The target is a thioredoxin domain-containing protein from Flavobacteriales.

Target sequence: MKNITFLITLFGMIWANAQQDLAQLNAAFAQNPKPILIEFTTDWCGYCLLQNKKIHQDQKLLAILENDFYFIELDAESDKSYHFLQREFLPNPDFPHQKTHTLVEAFVQENETVAYPFWVLLSTDLMIEWSYSGYIAPNNLSKMLNINTKD

Starting minibinder: MSVRELIRASLRRLREILERDDEANFERAYRAEMERLIEALRELGVEYYEDPDSEEPDGGRYLYARDPDGNVYVFLYPPAQ

Here is the predicted structure of the unmutated complex.
């Protein structure tokens, strides 16, 4: 019988295990660097529902994310520390009056307004390739990841 | 009903629409939920504001709101249709 429940070892896991997911990412990146795609979400983000459904339904995109990238979903408003690669990022120091996590703030460019989902693509050298606020249809996400090698 | 409870109810409704894989209905429903959020903020006397410096070329804006429990929300407020 087909088992459609979430696989804990897959990218795009829900927030409940962010510390375990980050530990797995950190170990995998140290052994075999690949670009990292981060989706920051919140528990009040309506477009994040559409985004996650469309990614989960696209088995070709999921396979590419699993093979060529490290894809992780993180709570943008967590009150927990994030140990991301070799650095620790703390919750917002003004929590709960400001909840945007310091890891999110590390990726926000000057004068950028953050709305969710908030996306960051990091190269294997950990440079920001791009960031983006909002819903990205799977076909457009594939193009932004340079998956279409083209013509 | 608190703002957070209204948001949870809105997310449940949006999930039901997504079960039909109907993106056009989702965008319409999302706008309706934003209007409900604005009304709930007004009824609670909760401060909210748009950031005029972040207006997108198409007229979209970001809405900032703080509920009584101290939660801060940042929503894309879509341009007028």
């Amino acid at each position: 019988m087909k088992n459609i429940t979430f696989l804990i070892t897959l990218f795009g896991m829900i927030w409940a295990n962010a510390q375990q997911d980050l530990a797995q990412l950190n170990a995998a990146f140290a052994q075999n660097p690949k670009p990292i795609l981060i989706e920051f979400t919140t528990d009040w983000c309506g477009y994040c529902l559409l985004q996650n459904k469309k990614i989960h339904q696209d088995q070709k995109l999921l396979a590419i994310l699993e093979n060529d990238f490290y894809f992780i979903e993180l709570d943008a408003e967590s009150d927990k520390s994030y140990h991301f690669l070799q650095r620790e990022f703390l919750p917002n120091p003004d929590f709960p009056h400001q909840k945007t996590h310091t890891l999110v703030e590390a990726f926000v460019q000057e004068n950028e307004t953050v709305a969710y989902p908030f996306w960051v693509l990091l190269s294997t050298d950990l440079m920001i390739e791009w960031s983006y606020s909002g819903y990205i249809a799977p076909n457009n996400l594939s193009k932004m990841l340079n998956i279409n090698t083209k013509d | 009903m608190s703002v957070r409870e209204l948001i949870r109810a809105s997310l449940r409704r949006l999930r039901e629409i997504l079960e039909r894989d109907d993106e056009a209905n989702f965008e319409r429903a999302y706008r309706a939920e934003m209007e409900r959020l604005i009304e709930a903020l007004r009824e609670l006397g909760v401060e909210y504001y748009e950031d005029p410096d972040s207006e997108e070329p198409d007229g979209g804006r970001y809405l900032y709101a703080r509920d009584p429990d101290g939660n801060v929300y940042v929503f894309l407020y879509p341009p007028a249709q």

All structures and binding effects below were predicted computationally, not measured.

## Variant 1: Y30R+V72I

Y30R+V72I was a poorer predicted binder than the starting sequence. Y30, in the binder's second helix, had packed against target G46 and Y47, while V72, in the third strand, only grazed target W44, E77 and H97. The variant could not be placed reliably on the target. Trading an aromatic ring for a flexible, charged chain may have cost packing, but the two mutations could not be judged separately.

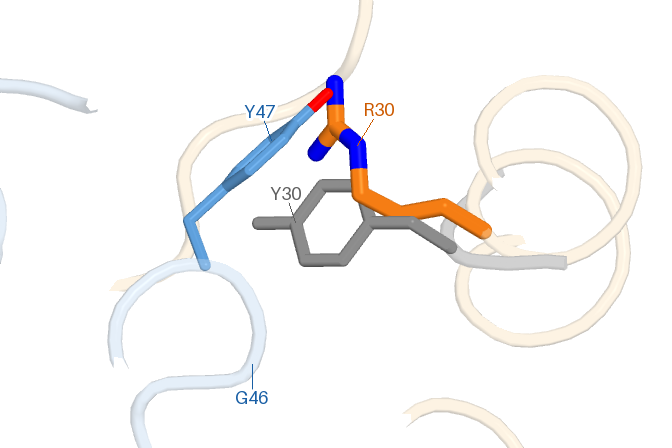
Y30R overlaid on the parent pose near G46 and Y47, with the old side chain gray, the new one orange and target residues blue. Each close-up shows one of several predicted models, with close polar atoms joined by dashes; the text counts only contacts that most of the models share.

## Variant 2: L14N

Predicted affinity was lower with L14N. Binder L14, in the first helix, had made only slight contact with target G46 and L49, yet the variant had no dependable binding pose. Asparagine is polar and a poor helix former, so it may have disturbed the helix or its hydrophobic surroundings.

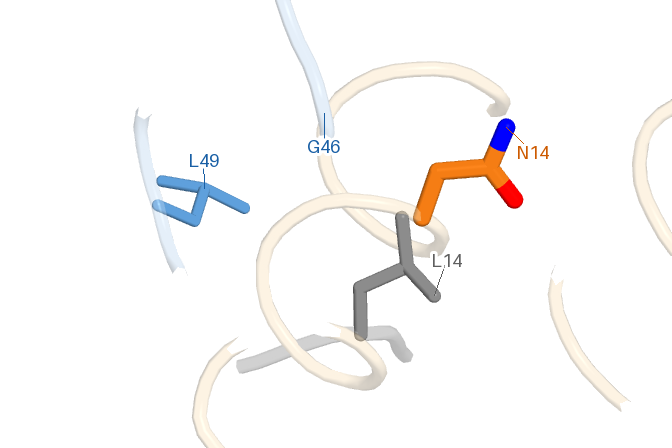
L14N overlaid on the parent pose, with target G46 and L49.

## Variant 3: E23D

E23D was predicted to destabilize the complex. In the binder's second helix, E23 had lightly touched target L50, K54 and Y135, and the aspartate variant's placement was uncertain. The charge was unchanged, which suggested that glutamate's longer reach or greater helix preference mattered.

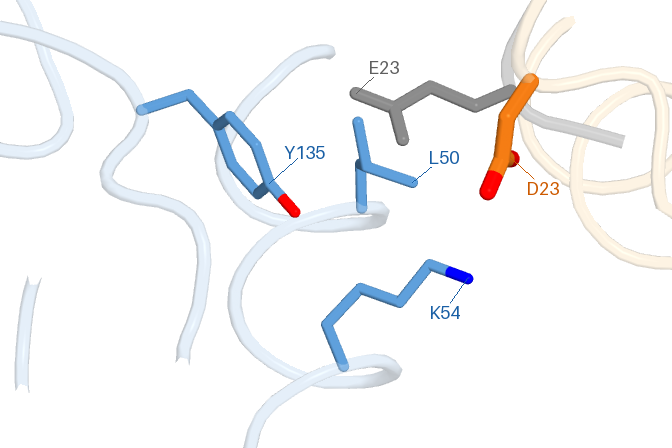
E23D overlaid on the parent pose, with target L50, K54 and Y135.

## Variant 4: Y30I

The Y30I variant was expected to be a weaker binder. It removed the ring that lay against target G46 and Y47, and no convincing pose emerged. Isoleucine is hydrophobic but branched, and probably could not match a flat ring against the backbone exposed at a glycine.

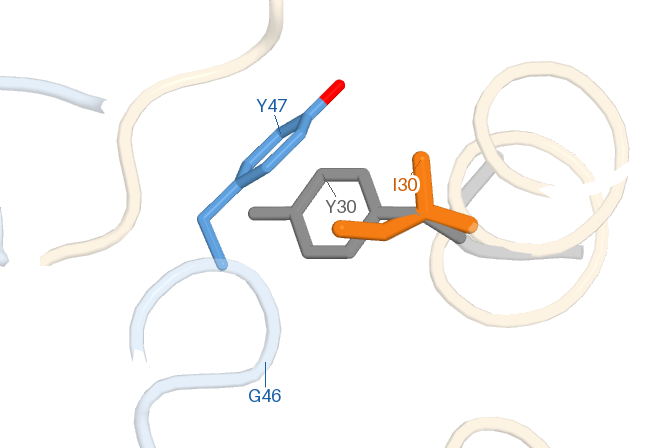
Y30I overlaid on the parent pose, with target G46 and Y47.

## Variant 5: Y62P

Y62P lowered predicted affinity. Binder Y62, in the second strand, had packed on target T113 and A115, whereas the proline variant could not be positioned with confidence. Proline lacks both the ring and the backbone NH used in strand pairing, so the packing, the sheet or both may have suffered.

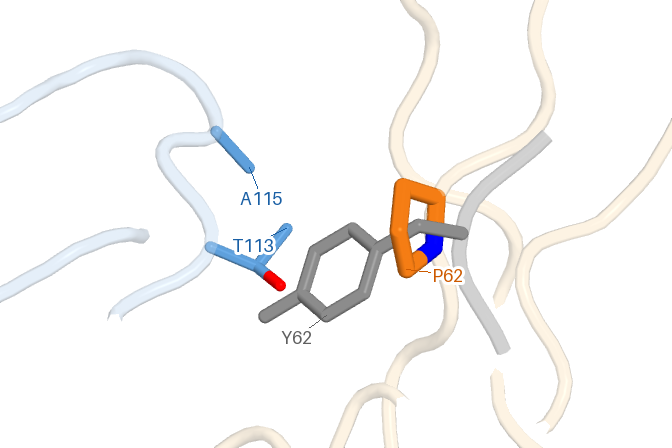
Y62P overlaid on the parent pose, with target T113 and A115.

## Variant 6: Y30E

With Y30E, the design was again a poorer predicted binder, and its pose was unresolved. A carboxylate seemed ill suited to the uncharged surface of target G46 and Y47. Since hydrophobic isoleucine had also fared worse, the missing ring was a likelier common cause than charge.

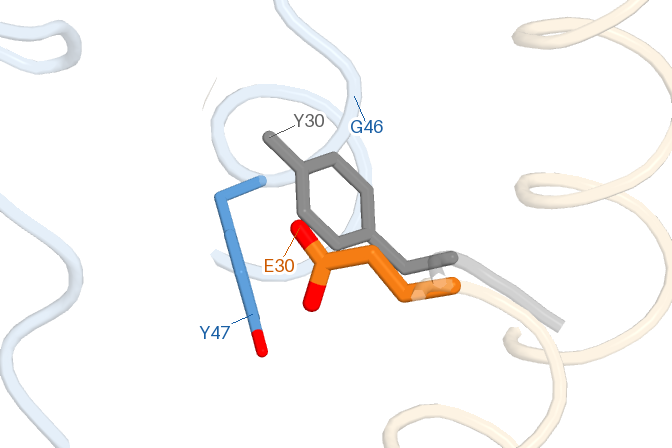
Y30E overlaid on the parent pose, with target G46 and Y47.

## Variant 7: S54V

S54V left predicted affinity essentially unchanged and was not kept. The serine, in a binder loop, had just brushed target T113, and valine made no consistent contact. That marginal contact apparently contributed little.

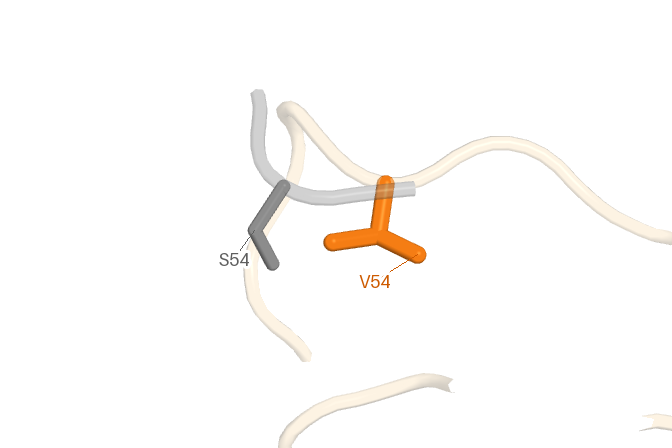
S54V with the parent overlaid on the variant's pose and no target residue close enough to be drawn.

## Variant 8: L18F+N71K

L18F+N71K was predicted to destabilize the complex. L18, in the binder's first helix, had packed on target L49, L50 and K53 and formed a backbone hydrogen bond to K53. N71, in the third strand, had hydrogen-bonded to target K99. The variant gave no trustworthy pose. Phenylalanine may have crowded the leucine's site, and the new lysine may have repelled K99, but neither was tested alone.

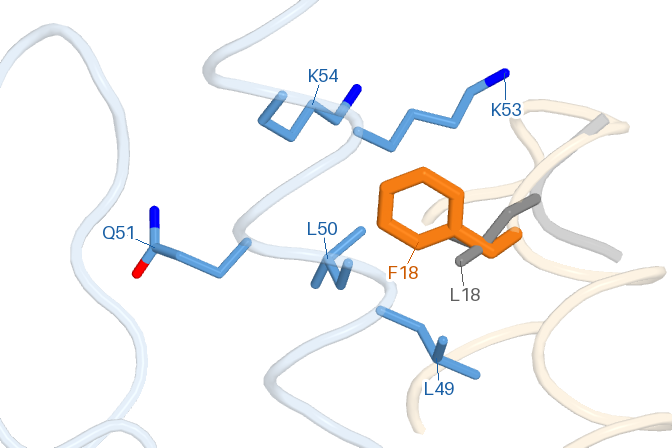
L18F overlaid on the parent pose, with target L49, L50, Q51, K53 and K54.

## Variant 9: E56L

Predicted affinity was higher with E56L, which became the parent sequence. Neither residue at this binder loop position made steady contact with the target. Elsewhere, binder R4 gained a salt bridge to target E77, while binder Y64 and V74 gained packing on target T113 and A115, respectively. The mutation may have shifted how the binder sat, though the contacts did not show how.

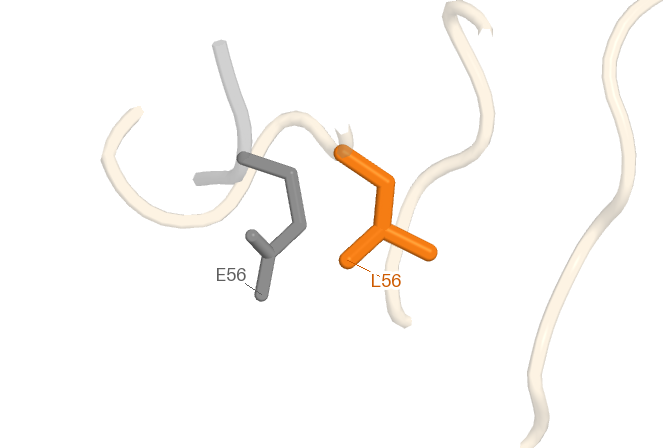
E56L, with no target residue close enough to be drawn.

## Variant 10: Y30V

Y30V, made on the new parent sequence, was expected to be a much weaker binder. The tyrosine's packing on target G46 and Y47 gave way to an uncertain pose. Valine is short and unfavorable in helices, and like every other replacement tried here it lacked the ring this surface seemed to favor.

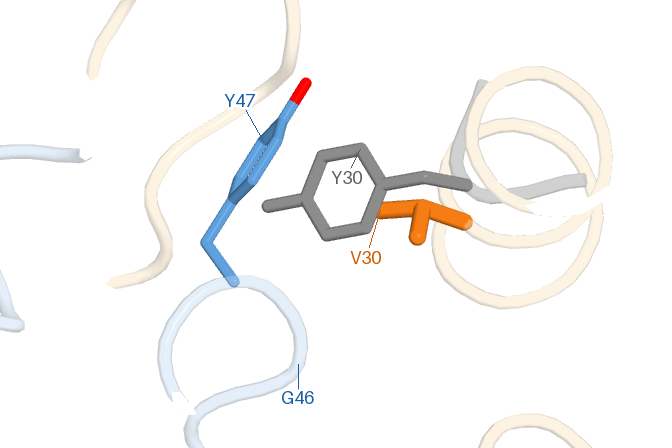
Y30V, with target G46 and Y47.

## Variant 11: R4V

R4V gave a poorer predicted binder. In the binder's first helix, R4 had formed salt bridges with target D43 and E77, although it also lay near the positive K99. Valine made no lasting contact. The two salt bridges were apparently worth more than any relief from that repulsion.

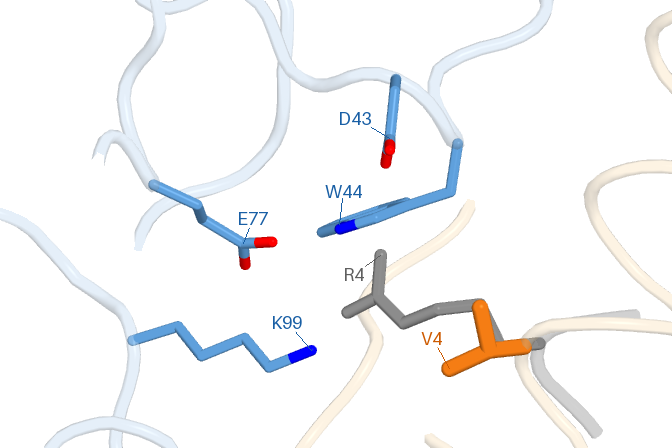
R4V, with target D43, W44, E77 and K99.

## Variant 12: L76P

L76P was predicted to stabilize the complex and was carried forward. Both leucine and proline at this position in the binder's third strand packed on target Y47, so the contacts alone did not explain the gain. Proline often sits well against aromatic rings, and its rigidity may have helped hold this stretch in place.

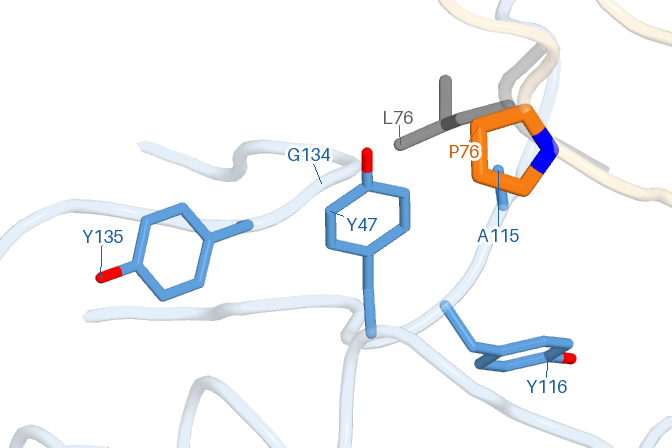
L76P, with target Y47, A115, Y116, G134 and Y135.

## Variant 13: G60H

Introducing G60H lowered predicted affinity. The glycine, in the binder's second strand, had no regular target contact. Histidine grazed target Y47, and binder Y64 gained a hydrogen bond to target T113. These additions did not account for the decline, which may have reflected a backbone shape better suited to glycine.

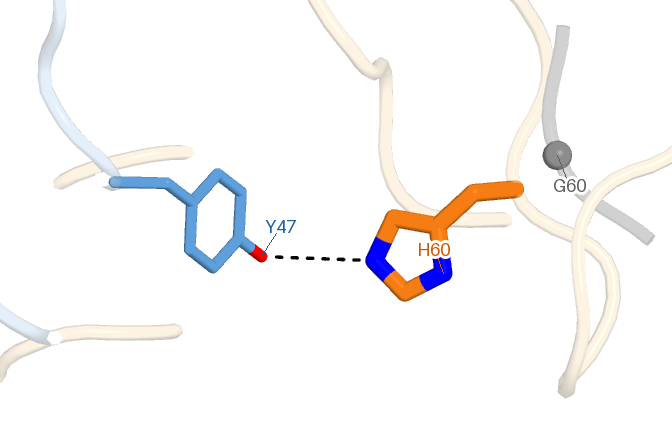
G60H, with target Y47.

## Variant 14: A9E+E27K

A9E+E27K was expected to be a stronger binder, and both mutations joined the parent sequence. Position 9, in the binder's first helix, had no steady target contact before or after. In the second helix, E27 had only skimmed target Y47, whereas K27 packed against it. Lysine's long chain and positive charge can both suit an aromatic ring, but the gain could not be assigned to either mutation alone.

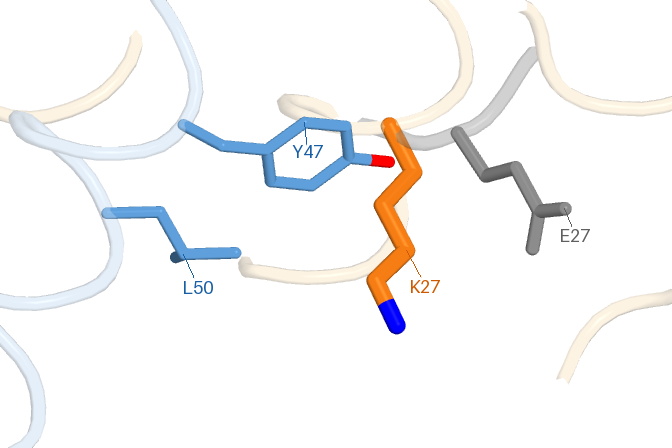
E27K, with target Y47 and L50.

## Variant 15: N25G

N25G produced a better predicted binder and was retained. Neither asparagine nor glycine at this position in the binder's second helix made a persistent target contact. Glycine usually weakens helices, and the contacts offered no explanation for the improvement.

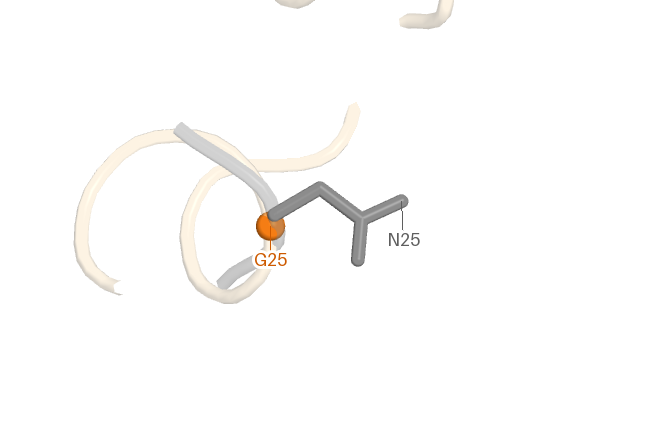
N25G, with no target residue close enough to be drawn.

## Variant 16: L11V

Predicted affinity was about the same with L11V, so the parent sequence kept its leucine. Both side chains packed on target W44 and L49 from the binder's first helix. The site appeared to tolerate a smaller hydrophobic residue.

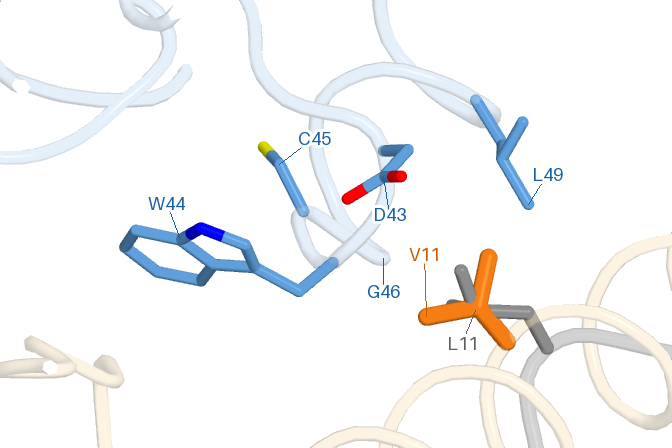
L11V, with target D43, W44, C45, G46 and L49.

## Variant 17: G60H

Tried again on the updated parent sequence, G60H was predicted to destabilize the complex severely. Where glycine had made no steady contact, histidine packed on and hydrogen-bonded to target Y47. Binder Y30 also gained packing on target G46, binder P57 packed on target Y132, and binder Y62 hydrogen-bonded to the backbone of target T113. As before, the added contacts did not explain the loss, and strain from replacing glycine remained a possible cause.

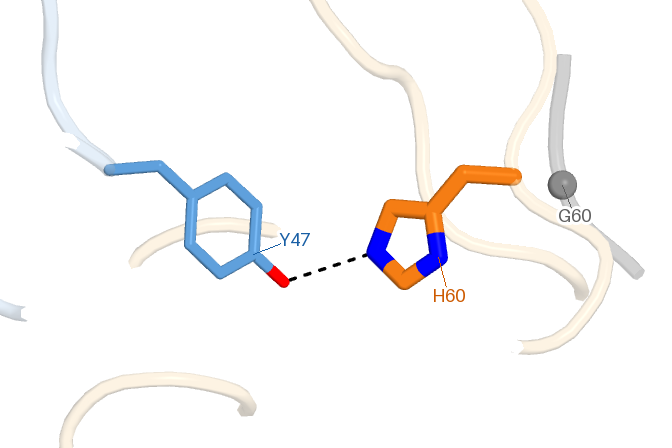
G60H on the updated parent sequence, with target Y47.

## What the predictions favor

The best design carried A9E+N25G+E27K+E56L+L76P. It was a far better predicted binder than the start, with a confidently modelled interface.

Final sequence: MSVRELIRESLRRLREILERDDEAGFKRAYRAEMERLIEALRELGVEYYEDPDSELPDGGRYLYARDPDGNVYVFPYPPAQ

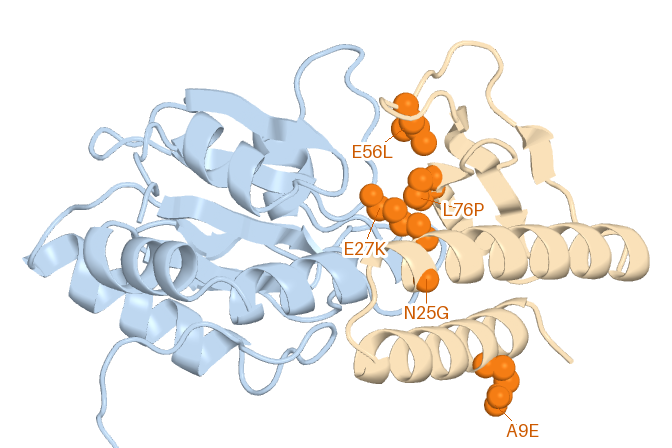
The final complex, with the target pale blue, the binder pale orange and the side chains that differ from the start shown as orange spheres.

The predictions favored hydrophobic and aromatic coverage of target W44, Y47, L49 and L50. Binder I7, L11, Y73 and F75 covered W44, with valine also tolerated at position 11. Binder F26, K27, Y30 and P76 packed around Y47, and tyrosine at position 30 outperformed every replacement tried. Binder L11, R15 and L18 met L49, while L18, E23 and F26 met L50. On the binder's sheet, Y62 supplied a ring against target T113 and A115.

Around this packing, the models favored complementary polar groups: arginine at binder position 4 for target D43, and glutamate at 23, which formed a salt bridge with target K54 in the final design. Binder D21 and N71 hydrogen-bonded to target Q57 and K99, respectively, and the backbone of binder L18 to target K53. Several of these contacts were never tested individually.

The predictions argued against removing the ring at binder position 30 or the arginine at 4, shortening E23, and placing asparagine at 14, proline at 62 or histidine at 60. They also disfavored L18F+N71K as a pair. Extra contacts alone were a poor guide: G60H added them and lowered predicted affinity, while E56L and N25G raised it from positions with no steady hold on the target.